A nanobody against a hemolysin-type calcium-binding repeat protein

The surface we are looking at is made mostly of loops, together with some strand residues and a short stretch of helix. It belongs to a hemolysin-type calcium-binding repeat-containing protein from Cognatiyoonia sediminum, and the binder covering it is a nanobody of 116 residues. Every structure and binding outcome here comes from prediction, and none has been measured.

Here is the target: MLIPLKGIFGDDTLDGGAGADHLFGGAGHDELYGGDDLDRDFLNGGSGSDVLTAGANDHLNGGAGADVFVIPIKADAVVDDYDATQDQLEVLYVVDTAPTLYLENNSEGLSLIAGDETVATFSHGTPIDLSQIKLIAA

And here is the starting nanobody: QVQLQESGGGLVQPGGSLRLSCAASGDISRFNFMGWYRQSPGKQRELVATINKDDYPSHVYSVKGRFTISRENAKNAWYLQMNSLKPEDTGVYYCHAQDSSGENSWGQGTQVTVSS

This is the structural model for those sequences.
Amino acid sequence: MLIPLKGIFGDDTLDGGAGADHLFGGAGHDELYGGDDLDRDFLNGGSGSDVLTAGANDHLNGGAGADVFVIPIKADAVVDDYDATQDQLEVLYVVDTAPTLYLENNSEGLSLIAGDETVATFSHGTPIDLSQIKLIAA
Amino acid sequence: QVQLQESGGGLVQPGGSLRLSCAASGDISRFNFMGWYRQSPGKQRELVATINKDDYPSHVYSVKGRFTISRENAKNAWYLQMNSLKPEDTGVYYCHAQDSSGENSWGQGTQVTVSS
Repeated sequence: MLIPLKGIFGDDTLDGGAGADHLFGGAGHDELYGGDDLDRDFLNGGSGSDVLTAGANDHLNGGAGADVFVIPIKADAVVDDYDATQDQLEVLYVVDTAPTLYLENNSEGLSLIAGDETVATFSHGTPIDLSQIKLIAA
Repeated sequence: QVQLQESGGGLVQPGGSLRLSCAASGDISRFNFMGWYRQSPGKQRELVATINKDDYPSHVYSVKGRFTISRENAKNAWYLQMNSLKPEDTGVYYCHAQDSSGENSWGQGTQVTVSS
């Protein structure tokens, strides 16, 4: 089993670490970390307001509730269920100057680009308000 | 239920301009997002631009600097000013709105054709 069953209820912290993992937060306000590796992880917050921190190539599903997606600038993540009416995007960057954000349609969906990097890709036609995206210096 | 109706489409030469209008049957201050989408033959409907209730616009890269979304609450309308039109901008343009509950409203579409 790739997902710990610890705390299906209550506020949990799950860290996938190395390797390809499937993380499920369950109910409660959970913190899920895909890990700082190149392996694709699948993060599902479940119900409640969750914080999902992507690593490279990760797939994120916030689930029910108001969720926060924390995505490093080079992650090239996939966010399956972003809902601008309740969810929040935070883009982590490491340079002195915050990058310029762009949206780009492509064959895979609608991509959020920071400078020359693909941050995340959303389903085609996902409404995105760039003013709601927080840029966080790491 | 709010009804949306597009107008302003047509045939233009490359480099030309058009202004699309979306008229809503009700008060647009209730929407979190108002936007424009387009569909070219053989492709999926894609985002072009959105504007939020605070007048903050978001444009996709391919139209940045050429298209400008705007709105007028007093007229229950929003607009897409399209300048420097290219053949690849050809398609059916749909206006769209989403309220705070996530409910979507769509217009029926207006054709924009850019050809010499």

Numbering runs sequentially along each chain and follows no antibody scheme. At the start, the binder's CDR2 lies along target residues Ile128 to Ser131, with CDR1 alongside, while its framework meets the target's Tyr102, Leu103, Asn105, Leu110, His124 and Gly125. Each mutant is made from the best design so far, which we call the parent sequence.

1. We begin with F33Y+S58I. The binder's Phe33, in CDR1, rests against target Ala84 and Asp129, while Ser58, in CDR2, touches target Leu130 and hydrogen-bonds to its backbone. The pair is expected to weaken the complex greatly, and we keep the parent sequence. The mutant cannot be placed reliably on the target. The hydroxyl added at 33 or the one removed at 58 could be responsible.

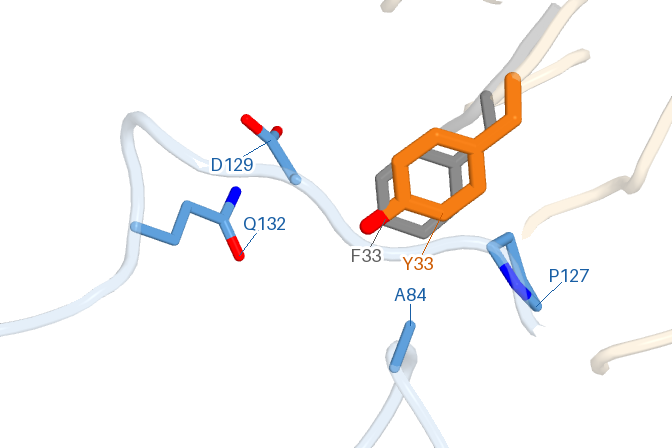
F33Y near target Ala84, Pro127, Asp129 and Gln132, with the old side chain gray, the new one orange and the target's residues blue. Only one of the repeated predictions is pictured each time, with dashes for its possible hydrogen bonds; the discussion ignores those that don't recur across predictions.

2. F33D+D99E puts an acid in place of the ring beside target Ala84 and Asp129, and lengthens CDR3's Asp99, which grazes target Thr85. This mutant's predicted grip is far looser than before, so it is dropped. No dependable arrangement emerges. Repulsion between binder Asp33 and target Asp129 is plausible, although the two substitutions are not separated here.

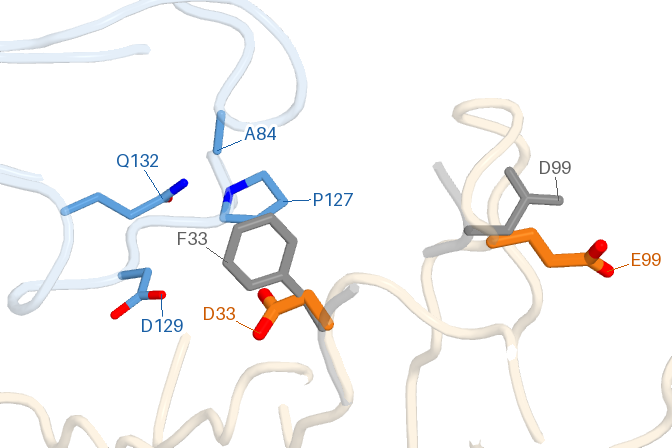
F33D+D99E laid onto the parent's pose, with target Ala84, Pro127, Asp129 and Gln132.

3. N52Y replaces a CDR2 asparagine that hydrogen-bonds to target Asp129 and Ser131. Compared with the parent sequence, the mutant shows a large loss of predicted affinity, and Asn52 stays. With the binding geometry now uncertain, we can only infer that a bulky ring fails to reproduce the small amide's bonds.

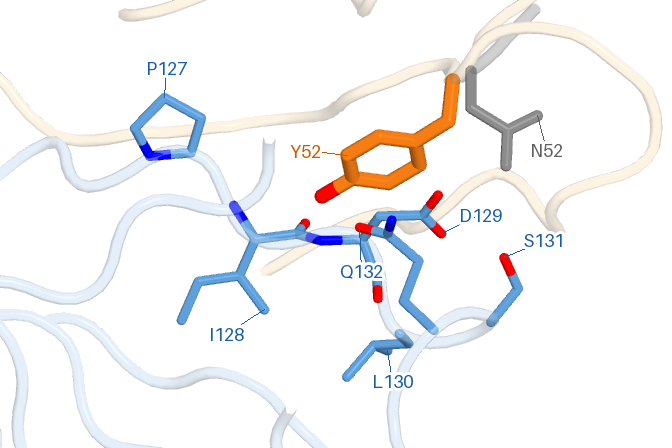
N52Y superimposed on the parent's pose, beside target residues Pro127 through Gln132.

4. F33R+H59W changes the phenylalanine on target Ala84 and Asp129, along with CDR2's His59, which brushes target Leu103. If this pair goes ahead, the parent sequence is predicted to be much the better binder, so we leave it unchanged. The mutant finds no convincing position. Arginine might have paired with target Asp129, but burying its charge, or fitting in the tryptophan, may cost too much.

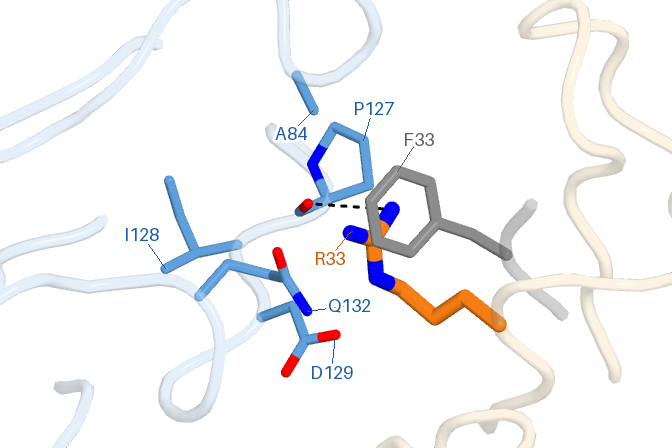
F33R with target Ala84, Pro127, Ile128, Asp129 and Gln132.

5. S101Y takes us to CDR3, where Ser101 has no lasting contact with the target. The computed verdict is essentially unchanged binding, and the parent sequence stands. Tyrosine makes no lasting contact either, which probably explains why so large a side chain is tolerated.

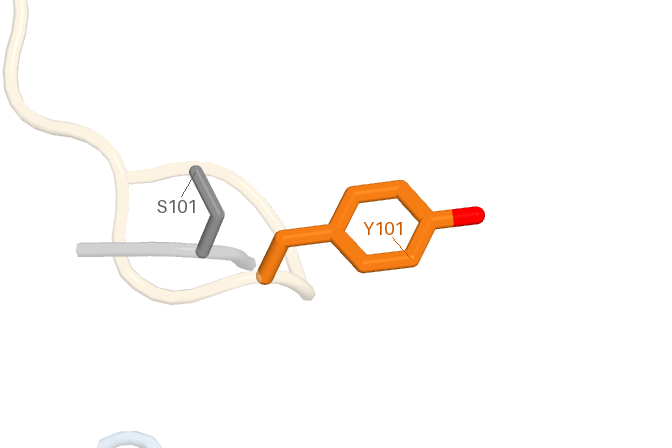
S101Y, with no target residue near enough to be drawn.

6. F33H+S58Q alters the ring against target Ala84 and Asp129 and the serine bonded to the backbone of target Leu130. Together they are expected to weaken the complex severely, and neither is kept. There is no trustworthy model of the new contacts. Histidine may be too polar for position 33, though this mutant alone cannot clear the glutamine.

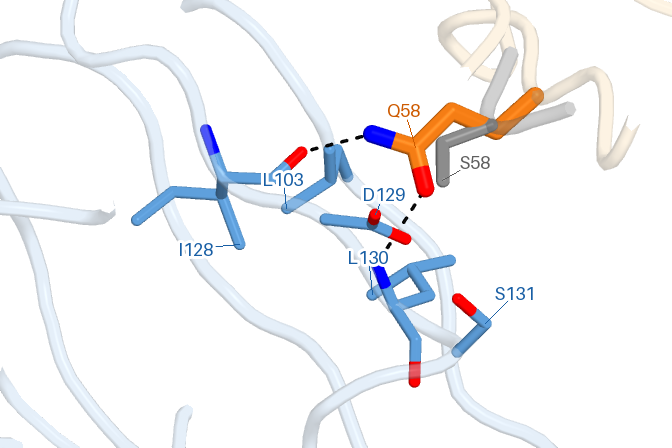
S58Q with target Leu103 and Ile128 through Ser131.

7. Y56D removes a CDR2 ring that lies on the target's helical Leu130 and Ser131. The modelled grip is about as tight as before, and we retain Tyr56. Aspartate touches only Ser131, while binder Gln98 gains a contact with target Thr85. The ring's contact with Leu130 seems to contribute little.

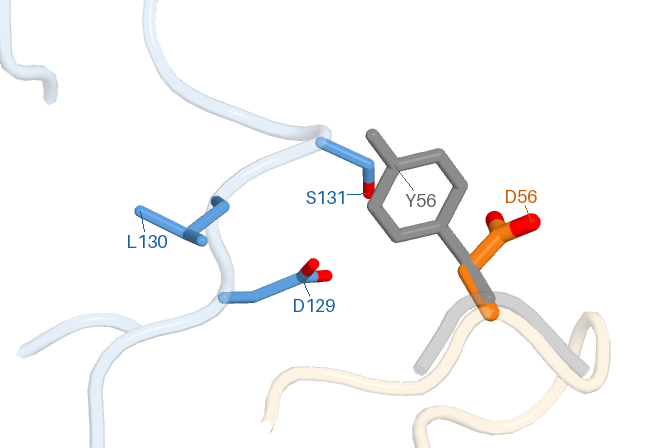
Y56D beside target Asp129, Leu130 and Ser131.

8. Q98M changes a CDR3 glutamine that only just reaches target Thr85 and Pro127. Against the parent sequence, predicted affinity hardly changes, and the substitution is not adopted. Methionine settles against both residues, but binder Leu47 loses its contact with target Leu110. The gain and the loss may offset each other.

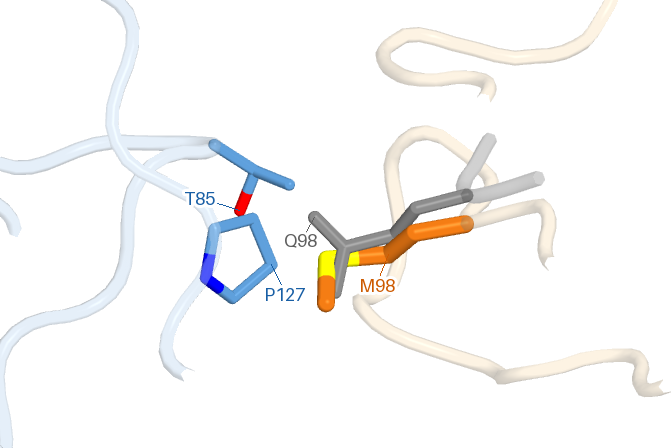
Q98M beside target Thr85 and Pro127.

9. S100Q lengthens a CDR3 serine that skims target Thr85. If we make it, the parent sequence is predicted to be roughly matched as a binder, so Ser100 remains. Glutamine also just skims Thr85, suggesting that extra reach buys little here. The contact between binder Leu47 and target Leu110 again disappears, at no evident cost.

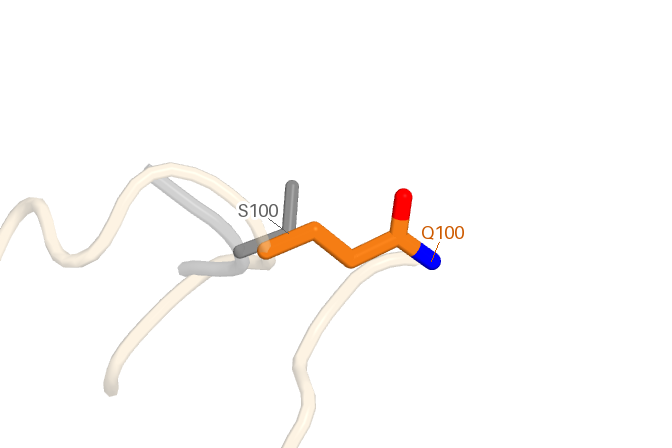
S100Q, with no target residue close enough to show.

10. F33K, on its own, replaces the ring that meets target Ala84 and Asp129. The predicted verdict is sharply reduced binding, and we set it aside. No well-defined complex is found. This time position 33 is isolated, and the likely lesson is that nonpolar contact matters more there than a charge complementary to target Asp129.

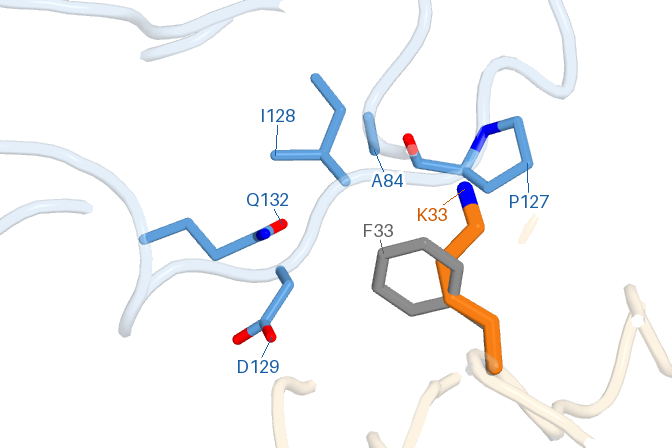
F33K laid onto the parent's pose, with target Ala84, Pro127, Ile128, Asp129 and Gln132.

11. Y56N puts a neutral amide in place of the tyrosine on target Leu130 and Ser131. It is expected to leave the complex about as stable as before, and the parent sequence continues. Like aspartate, asparagine keeps only the Ser131 contact, and binder Gln98 meets target Thr85. Position 56 appears to need neither a ring nor a charge.

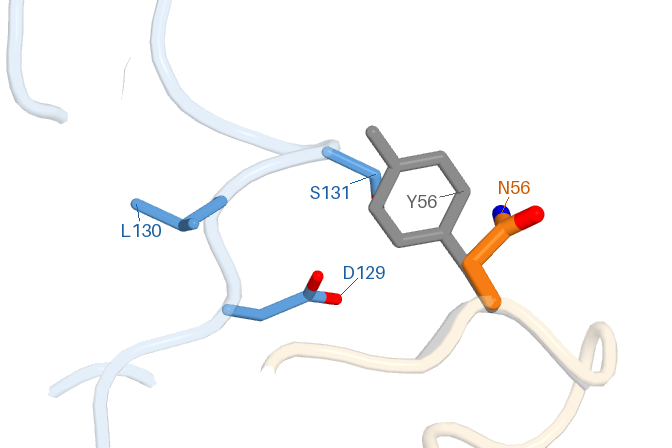
Y56N beside target Asp129, Leu130 and Ser131.

12. S58Q+D99E changes the serine bonded to target Leu130 and the aspartate at the edge of target Thr85. The computed grip is neither clearly tighter nor looser, so the pair is not carried forward. Gln58 hydrogen-bonds to the backbones of target Ile128 and Leu130, but binder Thr50 loses its own bond to Ile128, apparently an even trade. Glu99 has no steady partner, while binder His96 and Gln98 settle on target Pro127 and Thr85, respectively. Since this pair is tolerated, suspicion for mutants 2 and 6 falls on position 33.

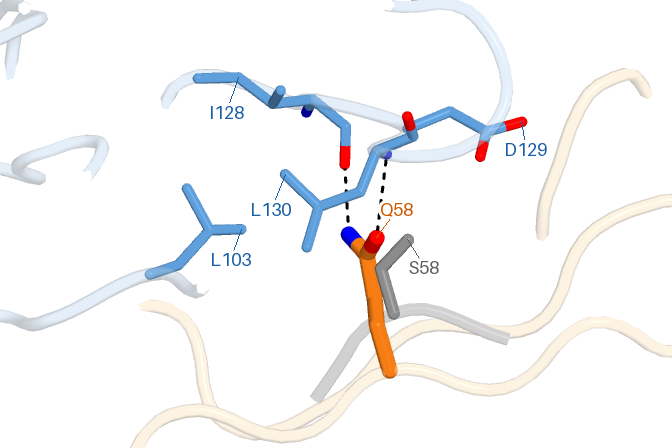
S58Q with target Leu103, Ile128, Asp129 and Leu130.

13. H96V replaces a CDR3 histidine in light contact with target Pro127. Relative to the parent sequence, the mutant shows a steep loss of predicted affinity, and His96 is retained. Its placement on the target becomes unreliable. So faint a contact does not explain this; perhaps the histidine supports the shape of CDR3.

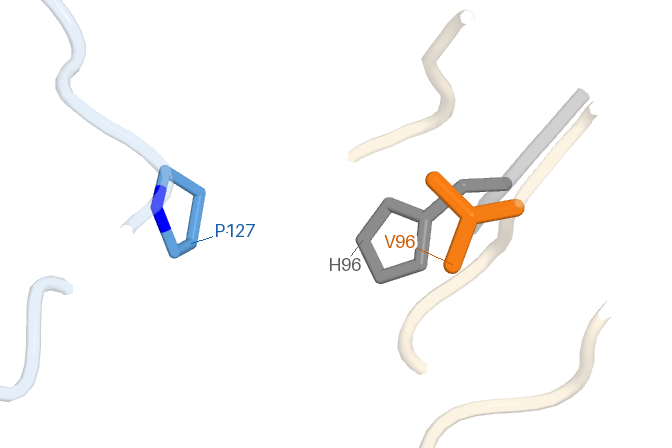
H96V beside target Pro127.

14. S58T+S101Y adds a methyl group to the serine bonded to target Leu130, and a ring at a CDR3 position with no steady partner. With this pair, the parent sequence is predicted to be outperformed, and both substitutions are carried forward. Thr58 keeps the backbone bond and the contact with Leu130, while Tyr101 stays unengaged. Binder Gln98 gains target Thr85, and binder Tyr56 lets go of Leu130. Because S101Y alone was neutral, threonine is the likelier cause, perhaps because its branched side chain steadies the hydroxyl.

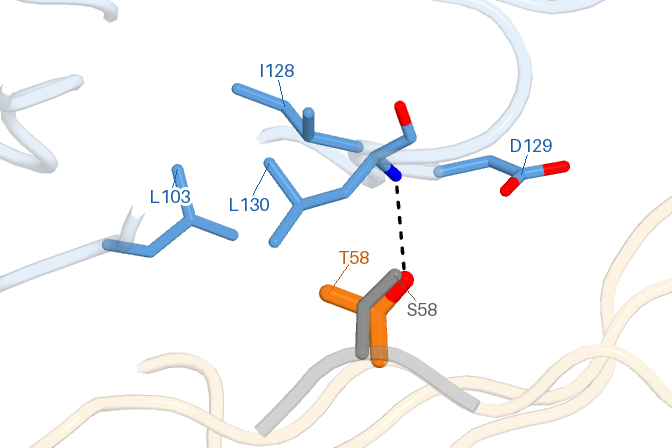
S58T with target Leu103, Ile128, Asp129 and Leu130.

15. T58N+G102L exchanges that threonine on target Leu130 for an amide, and puts leucine at CDR3's Gly102, which grazes target Thr85. The modelled verdict is greatly reduced binding, and both are discarded. We have no credible view of the new contacts. Asparagine may have the wrong geometry for the backbone bond, or the loop may need glycine's flexibility.

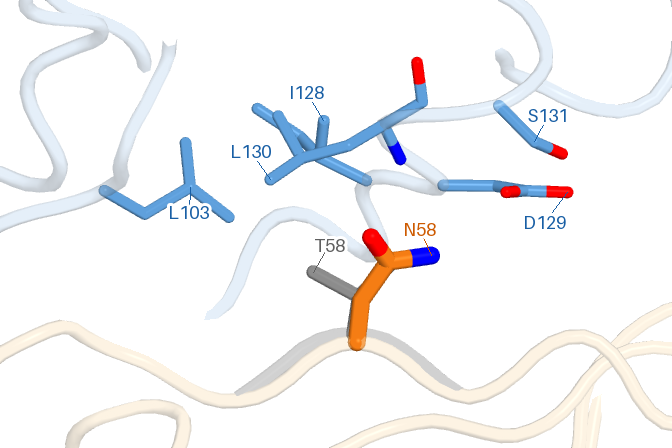
T58N superimposed on the parent's pose, with target Leu103 and Ile128 through Ser131.

16. N104H changes a CDR3 asparagine that has no persistent contact with the target. It is expected to strengthen the complex, and it joins the parent sequence. His104 lightly touches target Pro127 and binder Phe33 gains target Gln132, while binder Tyr37 loses its hydrogen bond to the backbone of target Gly125. These shifts do not clearly account for the gain.

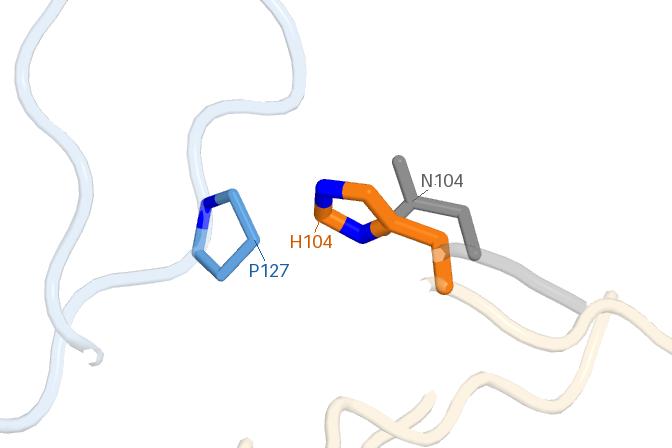
N104H beside target Pro127.

17. F33I puts a branched aliphatic side chain in place of the ring, which by now touches target Ala84, Thr85, Asp129 and Gln132. Compared with the parent sequence, this binder shows a gain in predicted affinity and becomes the new parent. Ile33 lies against target Pro127, Ile128 and Asp129, and binder Tyr56 regains target Leu130. Isoleucine probably succeeds by staying nonpolar while fitting this loop more closely.

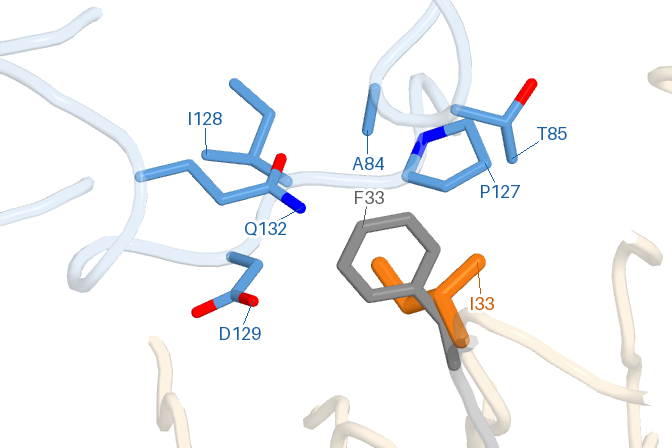
F33I with target Ala84, Thr85, Pro127 through Asp129, and Gln132.

18. T58H brings an imidazole ring to where threonine touches target Leu130 and bonds to its backbone. The predicted grip is far looser than before, so Thr58 stays. No bound arrangement can be assigned with confidence. Size alone seems an unlikely reason, since glutamine was tolerated in an earlier parent, but a rigid ring may be unable to fit while making the bond.

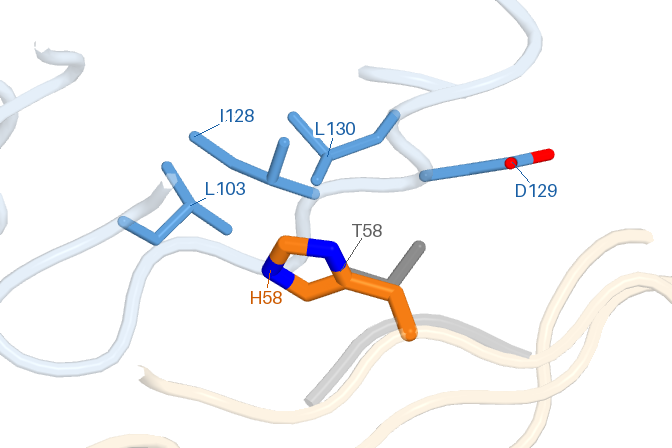
T58H laid onto the parent's pose, with target Leu103, Ile128, Asp129 and Leu130.

The best design overall carries F33I+S58T+S101Y+N104H. It is predicted to bind far better than the starting nanobody, and its interface is modelled with confidence.

Here is its sequence: QVQLQESGGGLVQPGGSLRLSCAASGDISRFNIMGWYRQSPGKQRELVATINKDDYPTHVYSVKGRFTISRENAKNAWYLQMNSLKPEDTGVYYCHAQDSYGEHSWGQGTQVTVSS

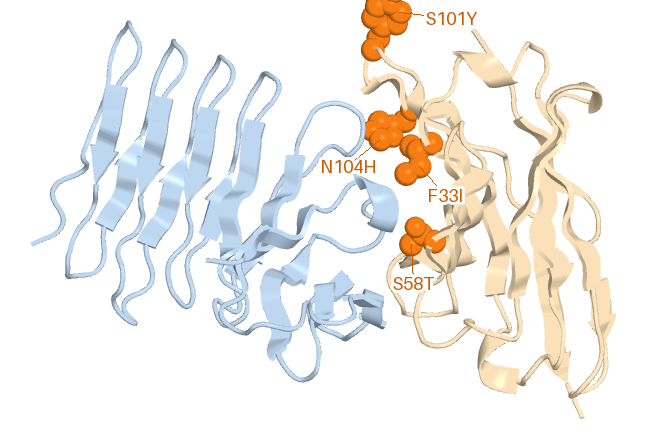
The whole final complex, with the target pale blue, the binder pale orange and the side chains that differ from the start as orange spheres.

So what does this target want? The predictions favor a binder that follows the target's Pro127 to Ser131 with compact side chains. At binder position 33 they favor a nonpolar residue, isoleucine over phenylalanine. In CDR2 they favor small hydrogen-bonding residues: Asn52 for target Asp129 and Ser131, and Thr58 for the backbone of target Leu130. Binder Thr50, which is never varied, bonds to the backbone of target Ile128.

In CDR3, the predictions favor histidines at 96 and 104, both near target Pro127. Binder Gln98 ends up bonded to target Asp83 and resting on Thr85, although methionine does about as well in the starting design. The framework supplies the remaining contacts, none tested by substitution: binder Tyr37 on target Gly125 and Pro127, Gln44 on His124, Glu46 and Leu47 at Asn105, and Tyr61 along Tyr102 and Leu103.

Binder positions 56, 100 and 101 appear tolerant. The predictions argue against charged or more polar residues at 33, tyrosine at 52, histidine at 58 and valine at 96. They also disfavor T58N+G102L, without telling us which of the two is to blame.